A nanobody against a Chlamydiota thioredoxin

The target was a thioredoxin from Chlamydiota: MSEFIKEILEDDFDKETRQGTMLIDFFADWCGPCRQLTPILEEVAKEVKEVNFIKINIDAAQTVAARLEITSIPTLVLLKDGKEVDRVVGLIEADDLKTFLAKA

The starting binder was a nanobody (VHH): QVQLVESGGGLVQAGGSLRLSCAASRSTVRIYRMGWYRQAPGKQRELVADITSGGSTNYADSVKGRFTIARDNAKNTAYLQMNSLKPEDTAVYYCNALAEERSVYELWGQGTQVTVSS

Backbone model:
């Protein structure tokens, strides 16, 4: 269990994402690229402390995934105070992720 | 983004056969692996079968000898032949692909219901 990325459940999604700057990693256990992304997220989370890094398993969160139109993974969604700023689909390198986070 | 177009599901008697098809909508995307996962009510999504662009196949133990996966690389289309169907094969079957455009990702289709009656 990563100390830098909090896994949340579907029932807690709205509460956990209502305020602040959130980066949400939508993943599934069967997703190879998702596993490759995890260490990149952990590295960036140690450096970018103003962003809250969370993840949610789409197999256990089908209503939230449908609401946000998640049809491919990994998908990273950047929220500011509950509103989507932007999103990225697929594996991303640490420098590009930092650039992406700066949009919030 | 690539779309997966699925067909072939339905209702069938135990012992019967069905053939699922899944085609990727864009030729500019590399599709490294195609296959199917299934999800029965109250269960987690599980792998059924997949096939790489090189032709290597993988099957869940529960379907070995009954299901055959094949792929037409020129059409970016996979086919799942399901023989000797059992009531426990009843599930929504999701086409899945490992794709690359700028980055590597996995995607899935909307799902196809397969119902096997006893």

Structures and outcomes here were all computed, with each verdict on binding drawn from a predicted interface and none from measurement. Numbering runs sequentially along each chain and follows no antibody scheme.

The site surrounded the target's redox motif, including W30, C31, G32 and P33, and took in the loop from I70 to P74, the stretch from V89 to I92, and helical residues such as I58 and D59. The nanobody laid its CDR3 across this surface, pairing backbone to backbone through V104 with target L91 and through E106 with target I73. From the framework, W108 made a similar bond to target T71, Y37 and W108 lay against target W30, R45 formed a salt bridge with target D59, and Q1 hydrogen-bonded to target S72.

The first design, V104L in CDR3, ranked about level with the start. Leucine kept the backbone hydrogen bond with target L91 and reached target P33 as well, but the added contact brought no clear gain, and the starting sequence was retained.

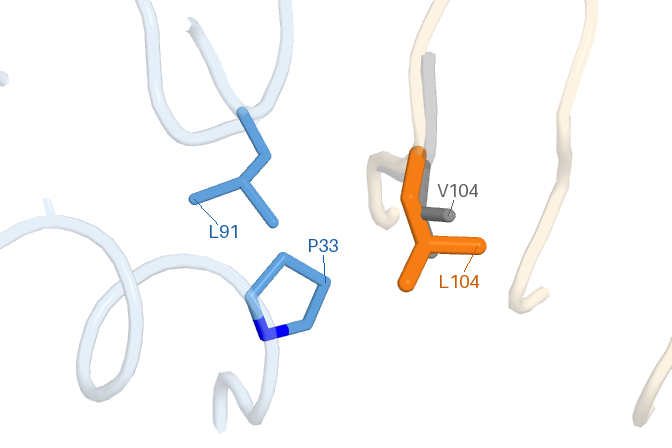
V104L beside target P33 and L91, with the old side chain in gray, the new one in orange and target residues in blue. Only one of the repeated predictions is pictured each time, with dashes for its possible hydrogen bonds; a bond that most other predictions lack is treated as absent in the text.

E106V, also in CDR3, was predicted to destabilize the complex. The glutamate had rested against target W30, C31 and P33 and hydrogen-bonded to the backbone of G32. That glycine sits at the start of a helix, where exposed backbone NH groups tend to welcome a carboxylate. Valine can accept no such bond with its side chain, a likely reason for the loss, although the variant could not be placed reliably on the target.

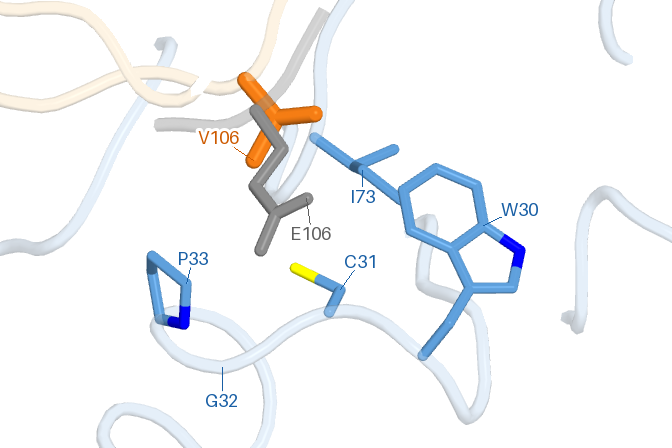
E106V overlaid on the earlier pose, with target W30, C31, G32, P33 and I73.

E106M ranked lower than the start and gave no trustworthy binding geometry. Methionine is long and flexible enough to cover much the same surface as glutamate, so the result suggested that reach was insufficient without the polar tip.

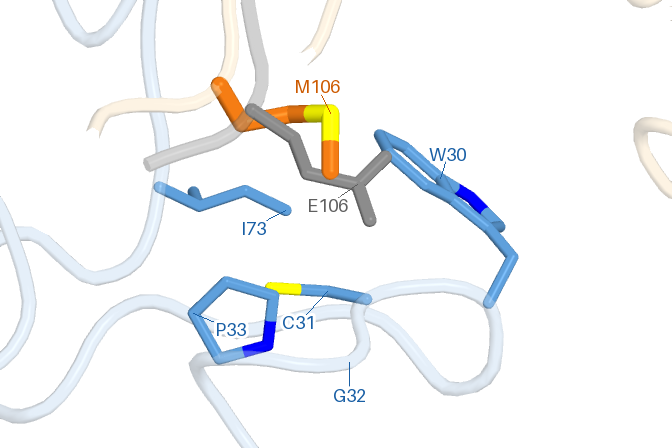
E106M superimposed on the earlier pose, among target W30, C31, G32, P33 and I73.

R33K/Y105G/E106D was less likely to bind, by the model. Binder R33, in CDR1, had no persistent target contact, whereas the ring of Y105 in CDR3 had lain against target S72 and V89. Glycine removed that ring while aspartate shortened the acid at 106. The resulting pose was uncertain, and the three effects could not be separated.

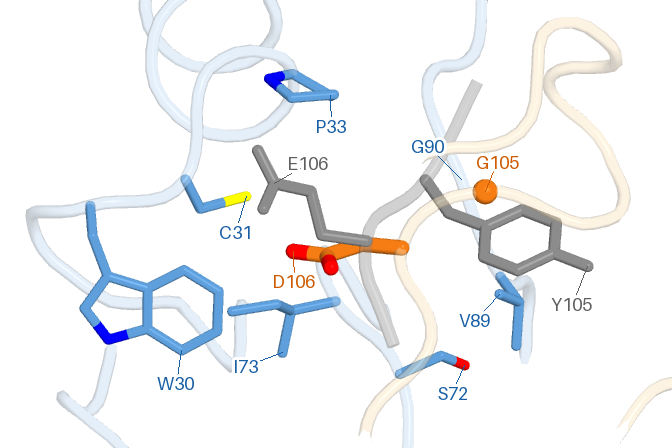
Y105G and E106D on the earlier pose, near target W30, P33, S72 and V89.

With L98V/Y105N, the design ranked lower. Both mutations shrank CDR3 side chains that had touched the target, L98 at P33 and Y105 at S72 and V89. Lost nonpolar surface was a plausible cause, but there was no dependable structure in which to check it.

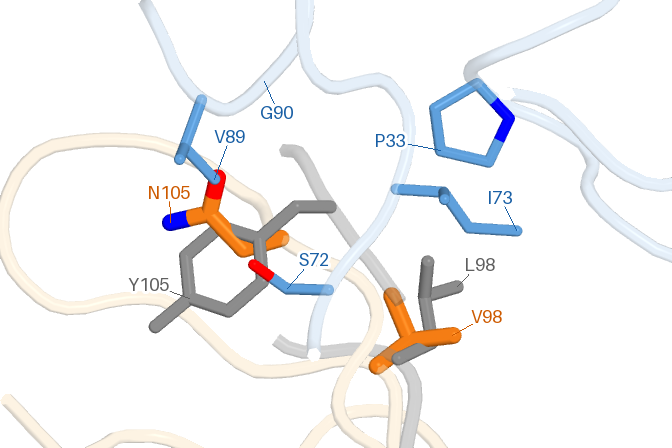
L98V/Y105N set onto the earlier pose, with target P33, S72, I73, V89 and G90.

L98N/S103D was predicted to destabilize the complex, and its placement was unresolved. Binder S103, in CDR3, had hydrogen-bonded to the backbone of target V89 and nestled against G90 and L91. If its hydroxyl was the donor, a charged aspartate could not have replaced it. Asparagine at 98, meanwhile, offered a polar amide where leucine had met target P33.

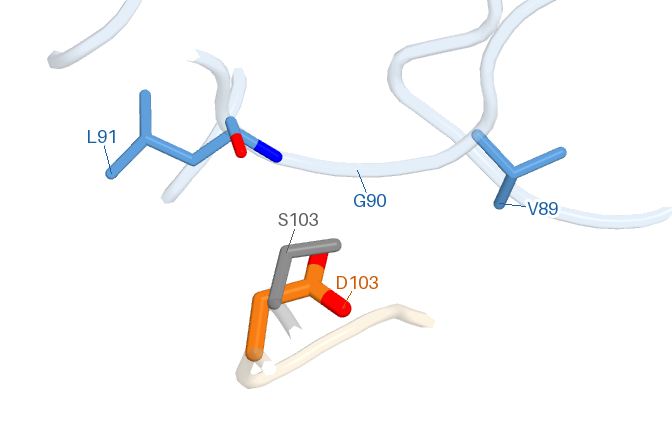
S103D overlaid on the earlier pose, beside target V89, G90 and L91.

L98V alone ranked below the start. Valine is still hydrophobic, but it is a carbon shorter and branches closer to the backbone, so it may have fallen short of the target P33 ring that leucine touched. Its own contacts could not be assigned with confidence.

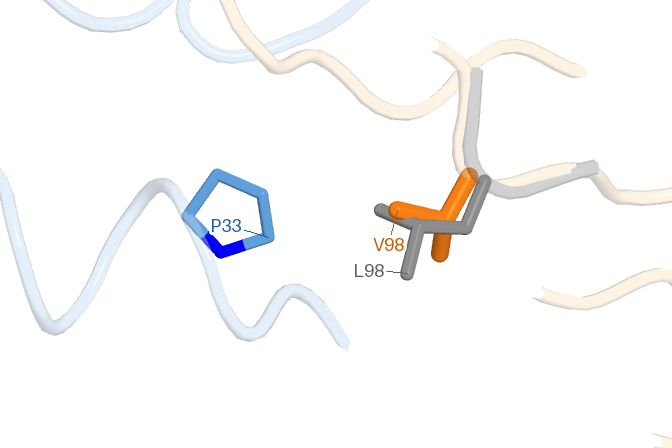
L98V next to target P33.

T28I/S103F/E106N made binding less likely, by the model, and left the docking unclear. T28 in CDR1 had no regular partner on the target. Phenylalanine put a bulky ring in place of the hydroxyl near target V89, and asparagine took both length and charge from the side chain that had reached target G32. Either could have been costly.

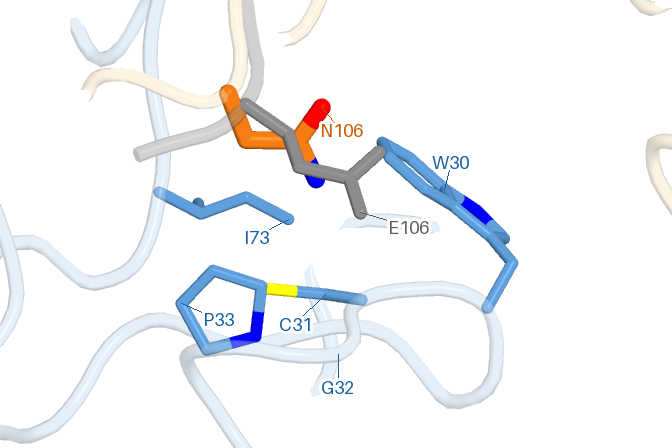
E106N on the earlier pose, surrounded by target W30, C31, G32, P33 and I73.

E106D by itself ranked lower than the start, again without a reliable pose. Aspartate keeps the charge and drops just one methylene, so negative charge alone was evidently insufficient. Taken with the methionine result, this suggested that the position needed both a carboxylate and the length to deliver it to the backbone of target G32.

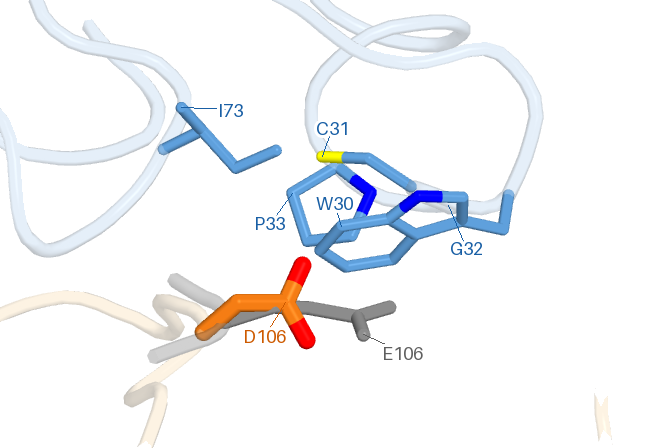
E106D superimposed on the earlier pose, with target W30, C31, G32, P33 and I73.

The pair S103I/E106L was predicted to destabilize the complex. Side chains that had hydrogen-bonded to the target backbone, at V89 and G32 respectively, became pure hydrocarbon. No convincing arrangement emerged, perhaps because those backbone groups would have been covered without a partner.

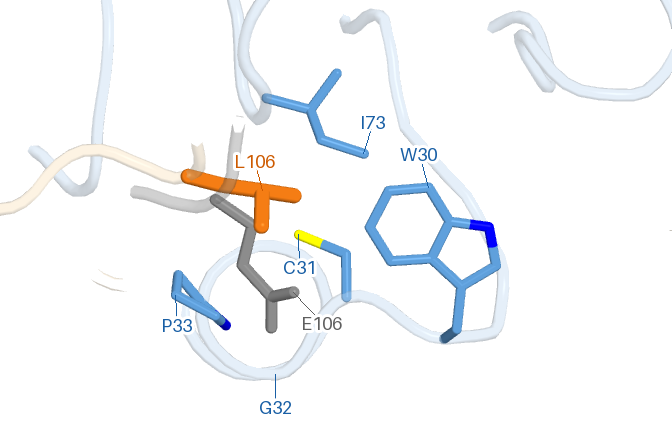
E106L placed on the earlier pose, facing target W30, C31, G32, P33 and I73.

S103T/Y105F ranked higher and became the best design so far. Threonine preserved the hydrogen bond to the backbone of target V89 and the contacts with G90 and L91. Phenylalanine stayed on target V89, though the contact with S72 dropped out in this model. The branched threonine may have favored an extended backbone, or losing the tyrosine hydroxyl may have made the ring easier to bury, but neither mutation was tested alone. Both were carried forward.

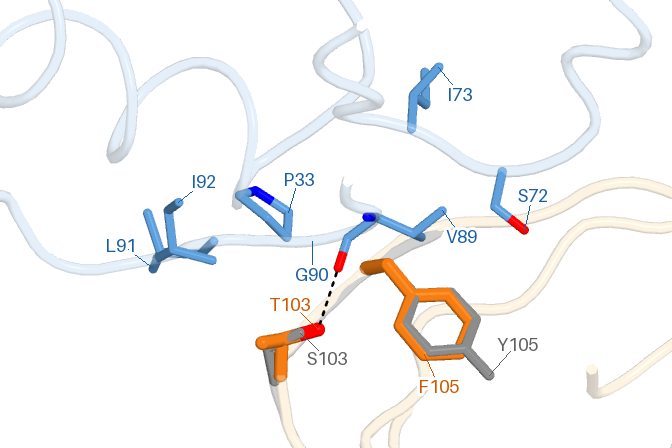
S103T/Y105F with target residues including S72, V89, G90 and L91.

On that background, L98S/E106D/L107F ranked far lower. Serine removed most of the side chain that had met target P33, and phenylalanine enlarged the CDR3 residue lying against target S72. Since E106D had already been unfavorable alone and the new pose was doubtful, little could be concluded about position 107.

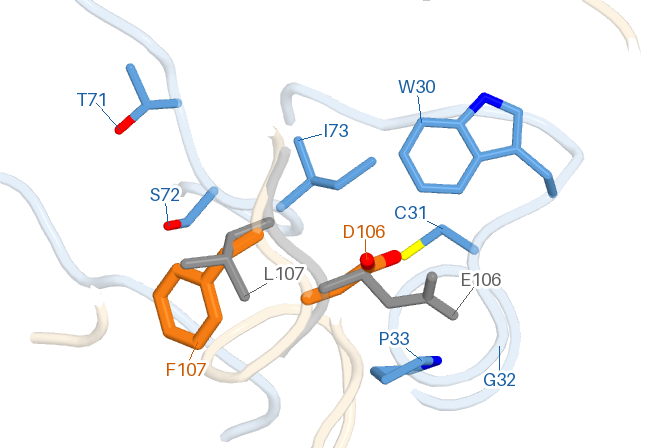
E106D and L107F overlaid on the earlier pose, near target W30, G32, T71, S72 and I73.

F105W/E106D/L107R was much less likely to bind, by the model. It combined the shortened acid with a larger ring at the position facing target V89 and a positive charge at the one facing target S72. The new contacts could not be established, and E106D again obscured the effect of its companions.

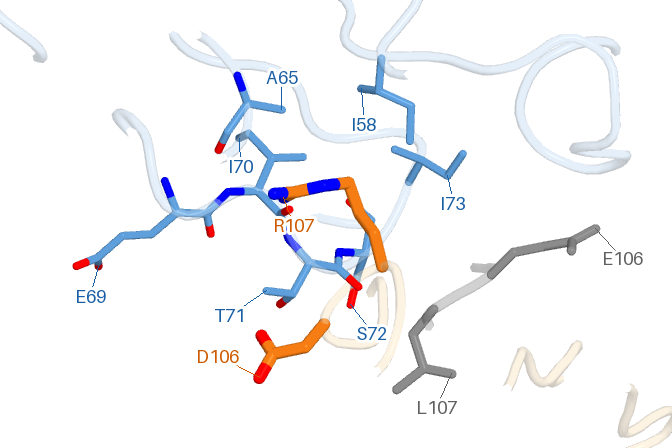
E106D and L107R on the earlier pose, with target I58, A65 and E69 through I73.

N96Y/T103I/F105V was predicted to destabilize the complex greatly, even with E106 intact. N96 in CDR3 had only grazed target W30, and tyrosine would have needed more room. Isoleucine kept threonine's branching but lacked its hydroxyl for the target V89 backbone, while valine removed the ring that lay on that same residue. With no settled pose, any of these remained a possible cause.

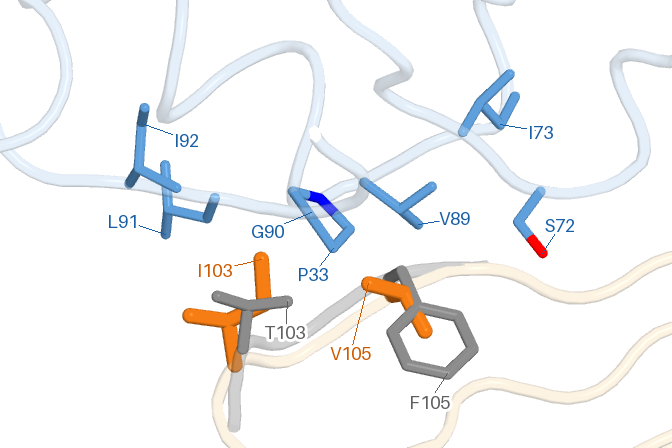
T103I and F105V superimposed on the earlier pose, beside target S72 and V89 through I92.

T103P/F105L ranked far below the best design so far and could not be positioned with any certainty. Proline has no hydroxyl to offer target V89 and restricts the backbone, and leucine replaced a flat ring with a smaller aliphatic group. This design and the previous one both pointed to the importance of the 103 and 105 pair, without showing which mattered more.

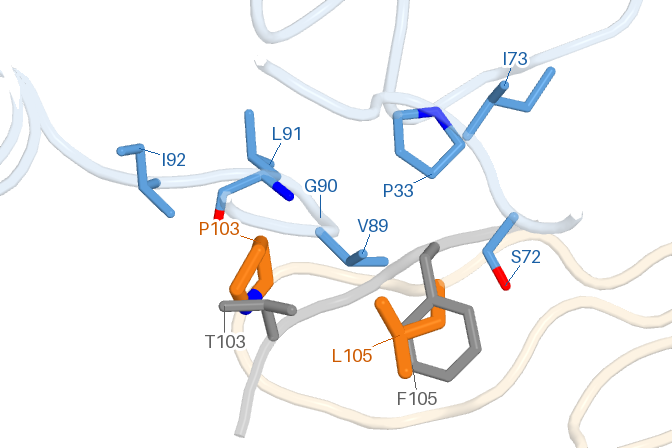
T103P/F105L set onto the earlier pose, near target S72 and V89 through I92.

M34L/E101D/V104L was predicted to stabilize the complex, and all three mutations were kept. Binder positions 34, in CDR1, and 101, in CDR3, had no lasting target contact before or after. In this background V104 already touched target P33 and paired with the backbone of L91; leucine did both and also packed against L91. That hydrophobic contact may have helped, but V104L alone had been neutral in the starting sequence, so the gain could not be assigned to it.

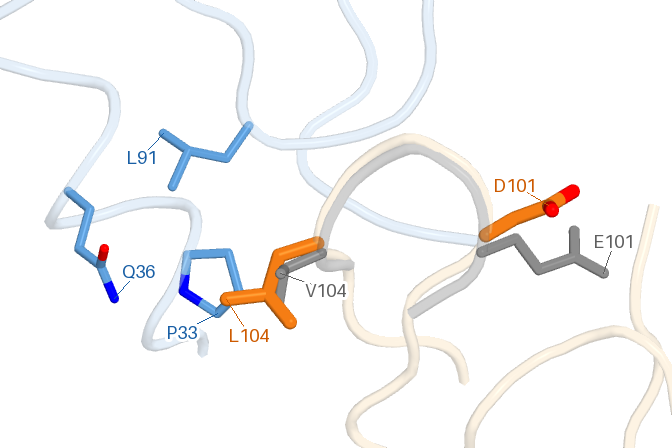
V104L and E101D with target P33, Q36 and L91.

Adding R33K in CDR1 made the design more likely to bind, by the model, and it became the best design so far. Neither arginine nor lysine engaged the target consistently, so the contacts did not explain the gain. The same mutation had earlier been part of a lower-ranking design with Y105G/E106D, a reminder that a combination says little about each of its members.

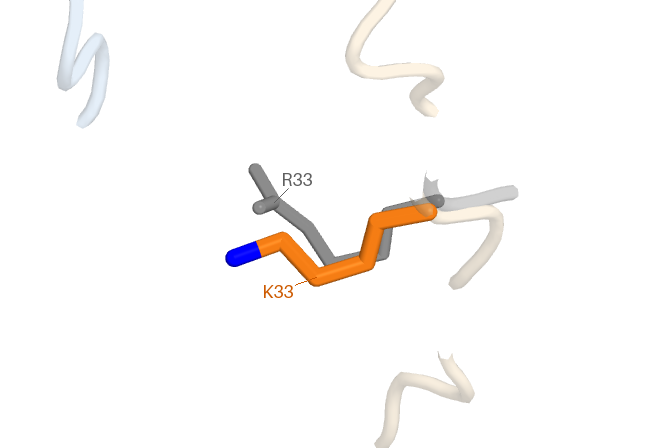
R33K, with no target residue near enough to be drawn.

V29S/R102G ranked higher and was carried forward. Neither position 29 in CDR1 nor 102 in CDR3 held a contact with the target in either form. Glycine might have eased the turn leading into T103, but that was conjecture, as the interface offered no explanation and the mutations came together.

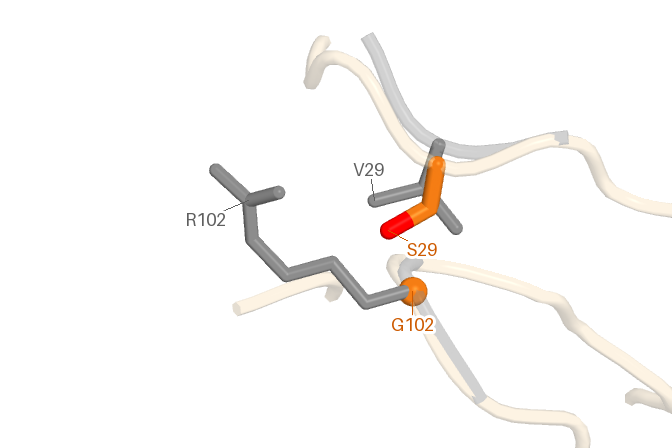
V29S/R102G, with no target residue within drawing range.

T103F/L104V/E106N was predicted to destabilize the complex severely. It removed the hydroxyl that bonded to target V89, shortened the side chain on target P33, and replaced the glutamate at target G32 with a shorter, neutral amide. No credible pose was found, as with every earlier replacement of E106.

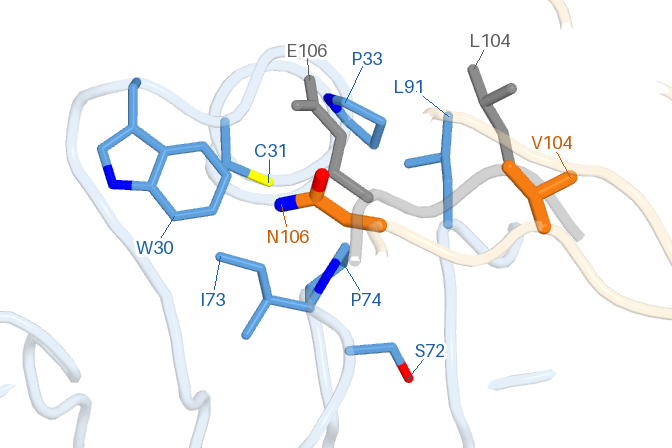
L104V and E106N overlaid on the earlier pose, with target W30, P33, I73, P74 and L91.

The best design overall was the one completed by V29S/R102G: QVQLVESGGGLVQAGGSLRLSCAASRSTSRIYKLGWYRQAPGKQRELVADITSGGSTNYADSVKGRFTIARDNAKNTAYLQMNSLKPEDTAVYYCNALAEDGTLFELWGQGTQVTVSS

It carried V29S/R33K/M34L/E101D/R102G/S103T/V104L/Y105F and ranked far higher than the start, although confidence in its predicted interface was only moderate. In that model, binder F105 touched target S72 as well as V89, and R45 also lay against target W30. L104 retained its contact with target P33 and its backbone bond with L91, but not the extra packing on L91. The starting hydrogen bonds from binder Q1 and W108 were no longer seen.

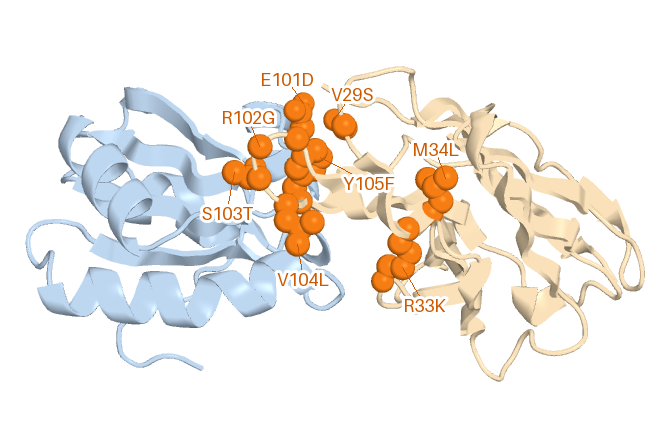
The whole final complex, with the target in pale blue, the binder in pale orange and side chains that differ from the start as orange spheres.

Overall, the predictions favored a CDR3 that paired with the target backbone at I73 and L91 and placed a full-length glutamate at 106 against W30, C31, G32 and P33. Around it they favored leucine at 98 on target P33, a small hydroxyl side chain at 103 for the target V89 backbone, leucine or valine at 104, and a phenyl ring at 105 over target V89, with threonine and phenylalanine the best pair tried at 103 and 105. Binder L107 stayed on target S72, and framework Y37, R45 and W108 surrounded target W30, with R45 bridging to D59, though those framework residues were never varied. The predictions disfavored shortening or neutralizing E106, trimming L98, and combinations that removed the hydroxyl at 103 or the ring at 105. The higher-ranking designs kept mutations at the interface conservative and made their other changes at loop positions with no steady contact with the target.